Design review: an antibody Fv against a response regulator receiver protein

Target, a response regulator receiver protein from Desulfovibrionales: MLVVDDEQDFVETLVKRMERRGFKVTGVGSGQEALLLLGKEHFDVIILDVMMPGMDGIETLREIKLAWPKIQVILLSGHGGEEMGIRGMAYGAYAYLLKPVALKTIVETAYTAFEEAGVR

Starting antibody, heavy-chain and light-chain variable domains: VH: QVQLQQSGAELMKPGASVKISCKATGYTSTNYFIEWVKQRPGHGLEWIGEINIAFGYTNYNEKFKGKATFTADTSSNTAYMQLSSLTSEDSAVYYCARNDYNGGRGLDYWGQGTSVTVSS VL: DIKMTQSPSSMYASLGERVTITCKASQDIRVGLSWFQQKPGKSPKTLIYRASNLADGVPSRFSGSGSGQDYSLTISSLEYEDMGIYYCLQIYRQPYTFGSGTKLEIK

This is the structural model for those sequences.
């Protein structure tokens, strides 16, 4: 599983908590880093913040779905980002979650997305 | 079977407007884009833009902003393209094609085309 | 805008011959390329998506290859029904852009 968010403390916390739930998790701070990593490693589920500075979160979603259409992308959007989350659903996101979001919700959404990414 | 059914040929006067429809049958999802394409003899194929049926989100090729306007009716699974202020340059065959970004198959089904002829 | 340079513009080939058509993108399009066939008076039919994946119902004599900027469509053994115009399309970046087409005729 890959986590993409420019807020370093959030990424570190989420990675640790997801690992305690049995996920193998990698965190990166930008969409460019995420795309480079996807060229080298396989992931079934990506958690992607749409509201990162200097990054078009929807275009990153489109690049992921274009090259790796079986990867399930869960969008995180902050307050005021609900419309961007819905737009992400139009471009093939699995789900969108509004921040602040409970870890339980992220974990449950990730489990369901992982099952729908295939028998892995 | 998925089919895209377009409205019939149009013979138009300069300065008029025309509205072309594209109805999907055999497919119950409404979360996909209709891509609109112009084909003129000797000028190849041009992408006009796209509209999402479920959400109404649009993206236009800059060349066609002000010329083309997209709308959709989710309940009938139908997309529309209106061409305004018609000139002889607008005489072409217009295609709709489906693009389900989640599926990652690009333009997978094409309509039969709608011929628009603008008299000089 | 990403320019798609398609070659040849036209060609003649014999039945059973191997045919190759190329498209070059002006920048890396990360396999975001489709190939279409259009027969006279008909709508386009998608043959290949994401550079190398055969669309449903397309004969296995069609194949696609390439990455980055350079892409090709191959017909391993030409059949009479393969006559028509072939186009590439990039869907990596909007505006989506087509190649100029290759007219394929049989001797």
């Amino acid at each position: 599983m890959l986590v993409v968010d420019d807020e370093q403390d959030f990424v570190e916390t989420l990675v640790k908590r997801m690992e305690r739930r049995g996920f193998k998790v990698t965190g990166v701070g930008s969409g460019q880093e995420a795309l480079l990593l996807l060229g080298k490693e396989h992931f079934d589920v990506i958690i992607l913040d749409v509201m990162m500075p200097g990054m078009d979160g929807i275009e990153t979603l489109r690049e992921i779905k274009l090259a790796w259409p079986k990867i399930q992308v869960i969008l995180l959007s902050g307050h005021g980002g609900e419309e961007m989350g819905i737009r992400g659903m139009a471009y093939g996101a699995y789900a969108y979650l509004l921040k602040p979001v409970a870890l339980k919700t992220i974990v449950e959404t990730a489990y369901t997305a992982f099952e729908e990414a295939g028998v892995r | 079977q998925v089919q895209l059914q377009q409205s019939g040929a149009e013979l138009m006067k300069p300065g008029a407007s025309v509205k072309i429809s594209c109805k999907a049958t055999g497919y119950t999802s409404t979360n996909y884009f209709i891509e609109w394409v112009k084909q003129r003899p000797g000028h190849g194929l041009e992408w006009i833009g796209e509209i999402n049926i479920a959400f109404g989100y649009t993206n236009y090729n800059e060349k066609f902003k002000g010329k083309a306007t997209f709308t959709a009716d989710t309940s009938s699974n139908t997309a529309y393209m209106q061409l305004s202020s018609l000139t002889s340059e607008d005489s072409a065959v217009y295609y709709c094609a489906r693009n389900d970004y989640n599926g990652g198959r690009g333009l997978d089904y094409w309509g039969q085309g709608t011929s628009v002829t603008v008299s000089s | 805008d990403i320019k798609m340079t398609q070659s040849p513009s036209s060609m003649y080939a014999s039945l059973g011959e191997r045919v190759t058509i190329t498209c070059k993108a002006s920048q890396d399009i990360r396999v975001g390329l489709s190939w279409f066939q259009q027969k006279p008076g008909k709508s386009p039919k998608t043959l290949i998506y994401r550079a190398s994946n055969l669309a449903d119902g397309v004969p296995s004599r069609f194949s696609g290859s390439g990455s980055g900027q350079d892409y090709s469509l191959t017909i391993s053994s030409l059949e009479y029904e393969d006559m028509g115009i072939y186009y590439c399309l990039q869907i990596y970046r909007q505006p989506y852009t087509f190649g100029s087409g290759t007219k394929l005729e049989i001797k």

Residues are numbered sequentially along each chain. The structures and the effects of the sequence changes alike were inferred by computer modelling of the interface, not measured.

The modelled site lay on two helical stretches of the target and the loops beside them. One stretch offered charged residues (E59, R62, E63, K65) next to greasy L66 and A67, with W68 and P69 following. The other offered I86, R87, M89, A90 and Y91, then G92. In the starting antibody, heavy-chain F33, N52, F55 and Y57 covered the I86 to Y91 stretch, while heavy-chain E50 and N59 hydrogen-bonded to the target's Y91. Heavy-chain N102 reached K65. The light chain handled the acidic side: R30 and R93 formed salt bridges with E63, R93 also paired with E59, Y92 hydrogen-bonded to E63, and Y96 hydrogen-bonded to R62. Light-chain I91 rested on L66, and R50 on P69.

1. The first design made one change, heavy-chain G103D in CDR-H3. What was modelled here appeared to leave binding to the target unaffected, so the parent sequence stayed as it was. G103 had only grazed the target's P69; D103 grazed P69 and R120. An acid near an arginine could in principle help, but the contact was probably too marginal to matter.

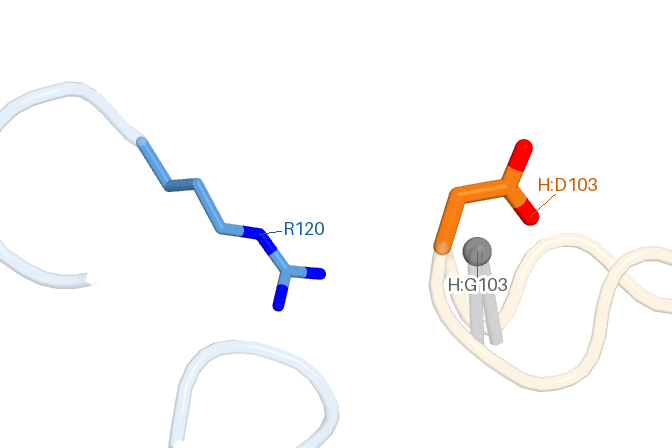
Close-up of heavy-chain G103D near the target's R120, with the old side chain in gray, the new one in orange and the target in blue. Here and below, any dashes link polar atoms that lie close in one sampled model; the text follows the consensus of the predictions, so the two can differ.

2. The next design paired heavy-chain G104L, in CDR-H3, with light-chain Y92F, in CDR-L3. Relative to the parent sequence, the pair was predicted to disfavor complex formation, and it was dropped. L104 gained packing on the target's K65 and P69. F92 still packed on E63 and L66 but no longer hydrogen-bonded to E63, because phenylalanine lacks tyrosine's hydroxyl. That loss may have contributed, though heavy-chain N31 and N102 also lost hydrogen bonds and the two changes were not separated.

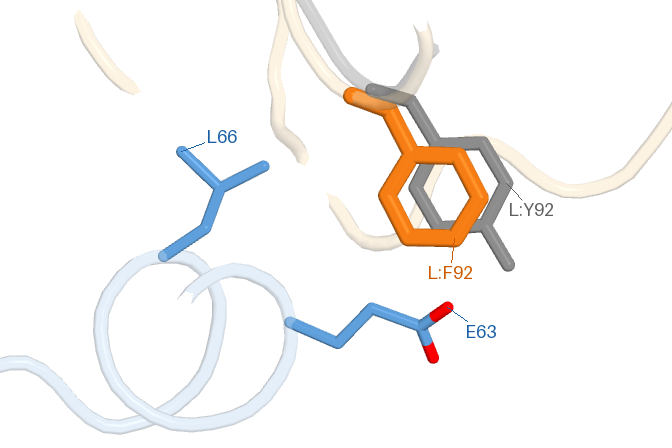
Close-up of light-chain Y92F with the target's E63 and L66.

3. Light-chain Q94F, in CDR-L3, was tried alone. The modelled binder was likely tighter than the parent sequence, and F94 was carried forward. Q94 had made no lasting contact with the target, whereas F94 packed against R62 and Y91. The likely reason is that an aromatic ring suited this spot beside another aromatic residue. The gain came despite the loss of the hydrogen bond from heavy-chain N59 to Y91.

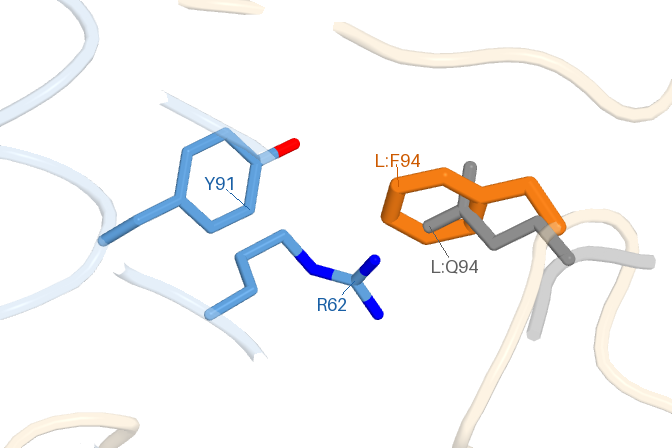
Close-up of light-chain Q94F with the target's R62 and Y91.

4. Two CDR-H2 changes came next, heavy-chain N52S and F55Y. With both in place, the target was predicted to be engaged about as well as by the parent sequence, which was kept. The shorter S52 only brushed A90, where N52 had packed on it, and the hydrogen bond from heavy-chain N31 to the backbone of M89 disappeared. Y55 kept the packing of F55 on I86, M89 and A90, which may be why so little changed.

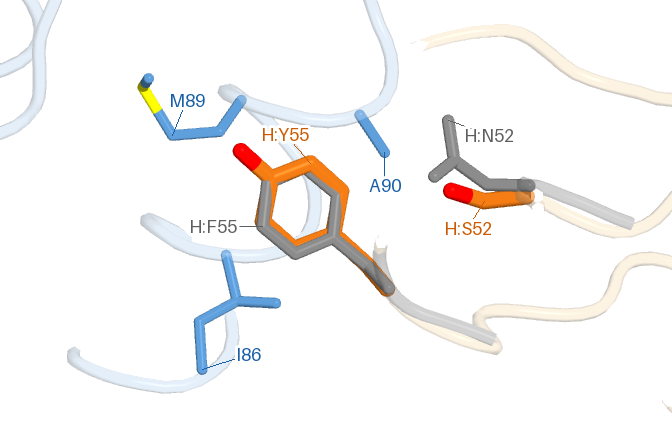
Close-up of heavy-chain N52S and F55Y with the target's I86, M89 and A90.

5. Heavy-chain F55Y was then modelled by itself. It appeared to leave predicted binding unaffected, and the parent sequence stood. Y55 packed on the same three target residues as F55: I86, M89 and A90. Both side chains are aromatic and similar in size, so the added hydroxyl seems to have been tolerated without earning anything clear.

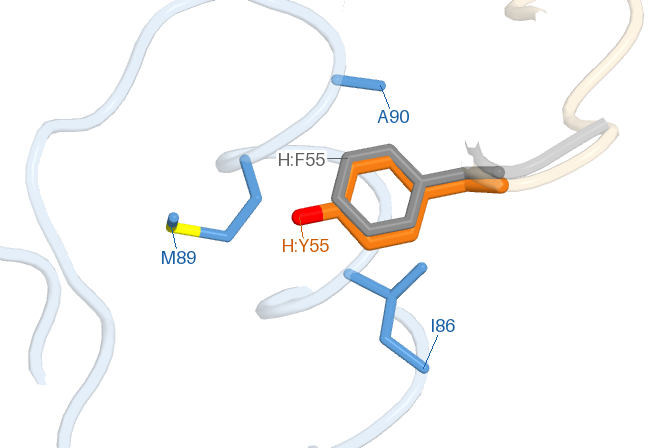
Close-up of heavy-chain F55Y with the target's I86, M89 and A90.

6. This design combined heavy-chain A54G and F55Y in CDR-H2 with heavy-chain G104P in CDR-H3. Relative to the parent sequence, complex formation was predicted to be essentially unaffected, and nothing was carried forward. Position 54 had no steady contact before or after, and P104 gave up the slight touch of G104 on K65 and P69. Elsewhere, heavy-chain N52 gained a hydrogen bond to the backbone of A90, and heavy-chain Y101 gained packing and a hydrogen bond on R62. Why these extra contacts brought no predicted gain is not clear.

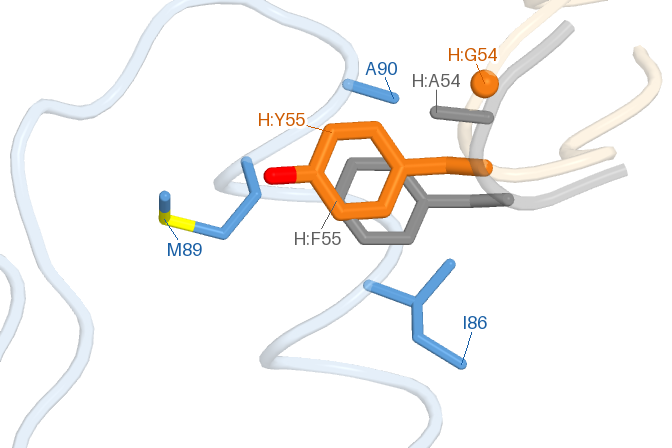
Close-up of heavy-chain A54G and F55Y with the target's I86, M89 and A90.

7. Heavy-chain G104N was combined with light-chain F94Q, which put the original glutamine back. The resulting binder was likely much looser than the parent sequence, by prediction, and was rejected. N104 hydrogen-bonded to the backbone of K65 and packed on P69, but Q94 merely skimmed R62 and Y91, where F94 had packed. Losing that aromatic contact probably mattered, in keeping with the earlier single change. Heavy-chain N52 and F55 also lost packing, and the share owed to G104N is unknown.

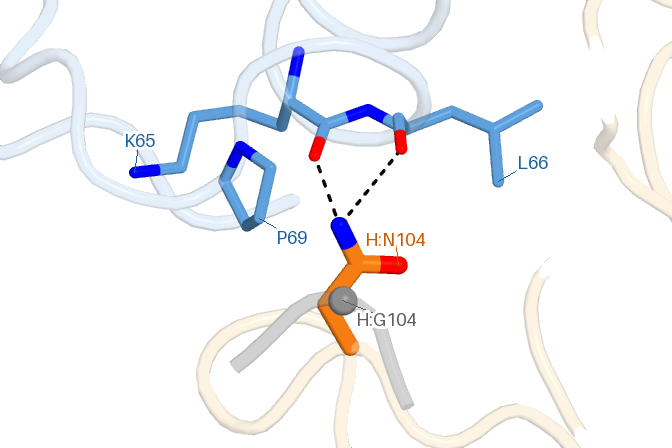
Close-up of heavy-chain G104N with the target's K65, L66 and P69.

8. Two tyrosines became histidines: heavy-chain Y101H in CDR-H3 and light-chain Y96H in CDR-L3. With them in place, the target was predicted to be engaged worse than by the parent sequence, which remained. H101 still packed on the target's Y91. H96 only grazed R62, to which Y96 had hydrogen-bonded. That lost bond is a possible reason, but the pair was not split, so neither histidine can be blamed alone.

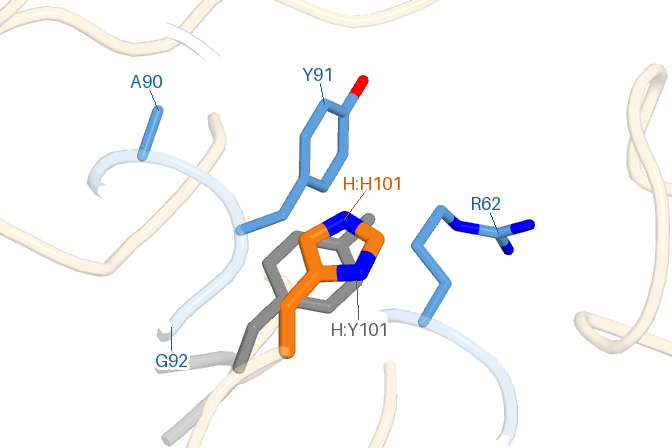
Close-up of heavy-chain Y101H with the target's R62, A90, Y91 and G92.

9. Heavy-chain F33Y, in CDR-H1, was joined with light-chain I91E, in CDR-L3. Together they appeared to impair predicted binding, and the parent sequence was retained. Y33 kept its packing on A90 and Y91 and added a hydrogen bond to Y91. E91, by contrast, lost the packing of I91 on L66, which fits the poor match between a charged side chain and a greasy one. Heavy-chain N52 and F55 also lost some packing, so the cause remains shared.

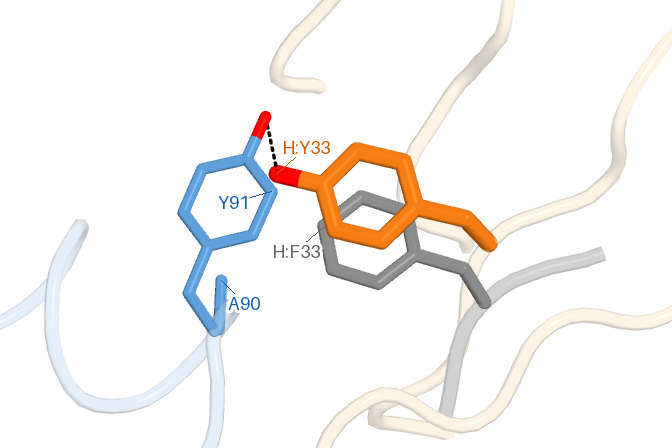
Close-up of heavy-chain F33Y with the target's A90 and Y91.

10. Heavy-chain F55Y and G104P returned, this time with light-chain A51V in CDR-L2. Relative to the parent sequence, the trio was predicted to favor complex formation, and all three changes were carried forward. Y55 packed as F55 had, P104 made no steady contact, and neither did A51 or V51. Heavy-chain N52 and Y101 gained the same contacts with A90 and R62 as in design 6, while light-chain R30 lost its salt bridge with E63 and Y96 its hydrogen bond to R62. The contacts do not explain the gain.

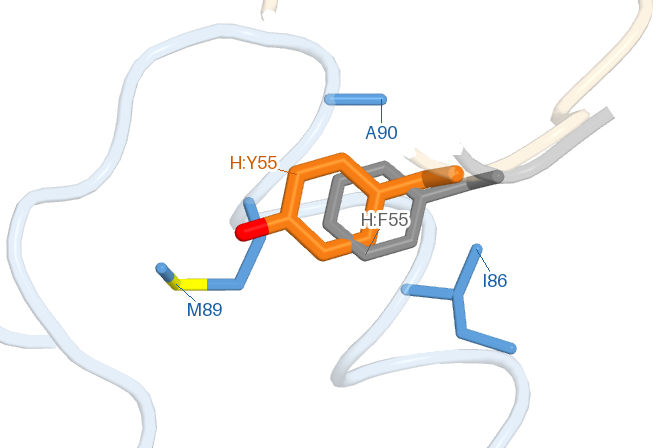
Close-up of heavy-chain F55Y with the target's I86, M89 and A90.

11. Heavy-chain F33H, in CDR-H1, was modelled with light-chain G32T, in CDR-L1. The binder was likely far looser than the parent sequence, by prediction, and was discarded. F33 had packed on A90 and Y91, and G32 had lightly touched L66. The model did not settle on a dependable arrangement for the new pair, so its contacts cannot be compared. Swapping a greasy ring for a more polar one may have hurt, but this remains a guess.

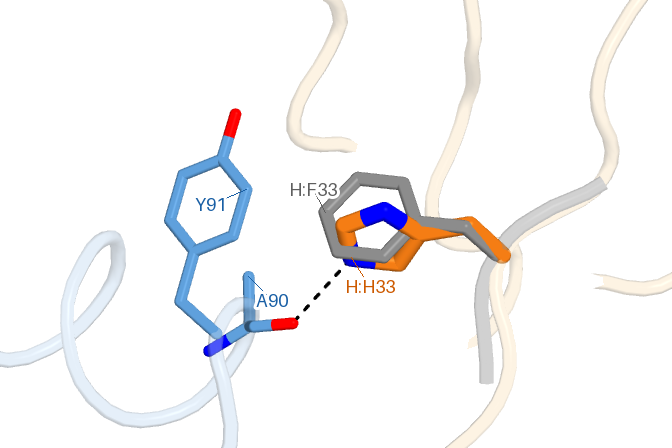
Close-up of heavy-chain F33H with the target's A90 and Y91.

12. Two light-chain changes followed, G32A in CDR-L1 and Y92W in CDR-L3. With these, the target was predicted to be engaged less well than by the parent sequence, which was kept. A32 lost the faint touch of G32 on L66. W92 still packed on E63 and L66, and its backbone hydrogen-bonded to R62, but the hydrogen bond of Y92 to E63 was gone. As with Y92F, that loss may have weakened the design, though G32A cannot be excluded.

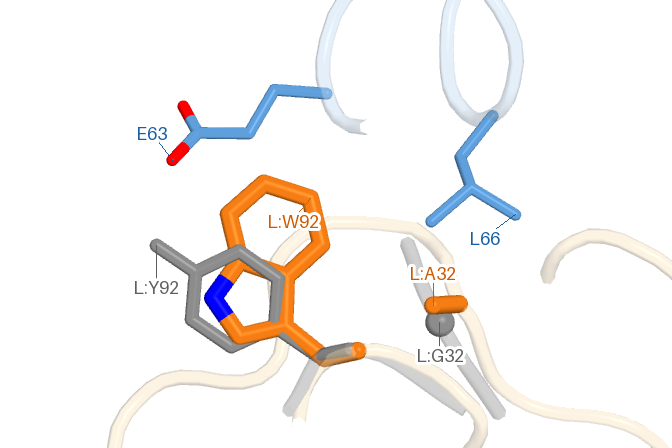
Close-up of light-chain G32A and Y92W with the target's E63 and L66.

13. Two more CDR-L3 changes were paired, light-chain Y92R and Y96L. What was modelled appeared to enhance binding to the target, by prediction, and both were carried forward. R92 replaced the hydrogen bond of Y92 with a salt bridge to E63 and still packed on L66; opposite charges offer a plausible reason for the gain. Y96 had only skimmed R62, and L96 made no steady contact. Light-chain R30 also regained its salt bridge with E63. The pair was not tested apart.

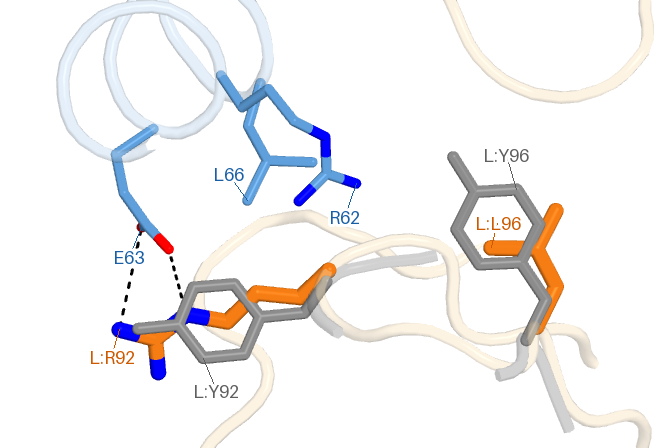
Close-up of light-chain Y92R and Y96L with the target's R62, E63 and L66.

14. The last design combined heavy-chain P104N with light-chain R92Y, which restored the original tyrosine. Relative to the parent sequence, it was predicted to disfavor complex formation, and it was not adopted. N104 hydrogen-bonded to the backbone of K65 and L66, and Y92 hydrogen-bonded to E63. However, the R92 salt bridge was lost, as were the hydrogen bonds of heavy-chain N52 to A90 and Y101 to R62. Losing the charge pairing may have outweighed the new contacts.

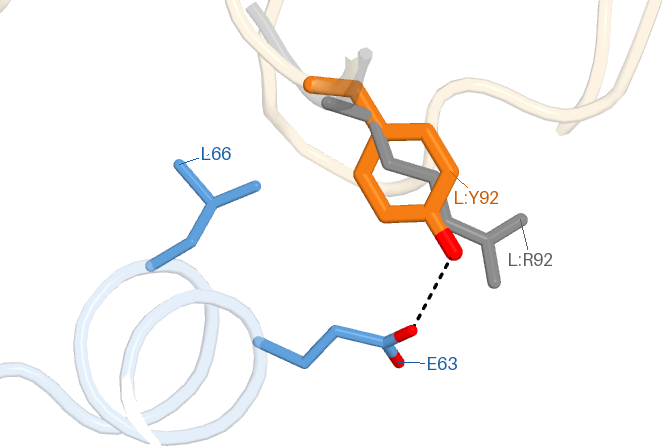
Close-up of light-chain R92Y with the target's E63 and L66.

The best design overall was therefore number 13, predicted to bind far better than the starting antibody. It carried heavy-chain F55Y and G104P, and light-chain A51V, Y92R, Q94F and Y96L: VH: QVQLQQSGAELMKPGASVKISCKATGYTSTNYFIEWVKQRPGHGLEWIGEINIAYGYTNYNEKFKGKATFTADTSSNTAYMQLSSLTSEDSAVYYCARNDYNGPRGLDYWGQGTSVTVSS VL: DIKMTQSPSSMYASLGERVTITCKASQDIRVGLSWFQQKPGKSPKTLIYRVSNLADGVPSRFSGSGSGQDYSLTISSLEYEDMGIYYCLQIRRFPLTFGSGTKLEIK

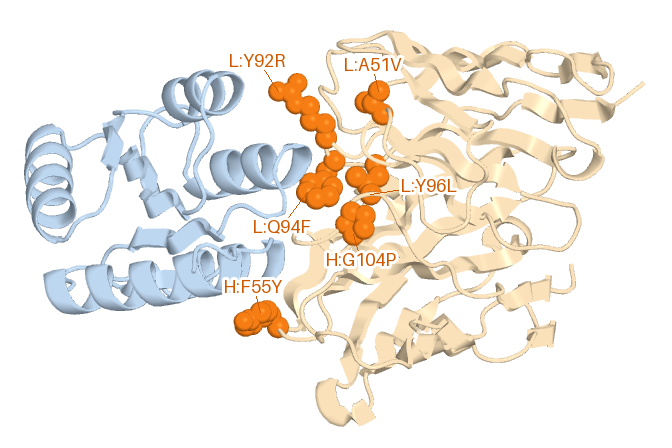
The whole final complex, with the target in pale blue, the binder in pale orange and the side chains that differ from the start as orange spheres.

What this target wants from a binder, as far as the predictions go, is basic side chains on its acidic side and aromatic ones around Y91. Light-chain R30, R92 and R93 faced E59 and E63. At light-chain 92, arginine was favored over tyrosine, and the two residues unable to bond E63 through their side chains, phenylalanine and tryptophan, appeared only in weaker designs. All of these changes came in pairs, so the ranking is tentative.

The firmest lesson is light-chain 94, where phenylalanine alone improved the prediction and a return to glutamine accompanied a large loss. Heavy-chain 55 accepted phenylalanine or tyrosine equally against I86, M89 and A90. Heavy-chain 33 is best left as phenylalanine, since tyrosine and histidine both came in weaker pairs. Light-chain I91 should probably stay greasy to meet L66, and light-chain G32 should probably stay glycine.

Heavy-chain 104 tolerated proline, while leucine and asparagine appeared only in weaker combinations, even where they added contacts. Light-chain 96 did not need its tyrosine once R92 was present. The predictions advise against placing charge on L66, giving up the aromatic ring at light-chain 94, or judging a change by its new hydrogen bonds alone.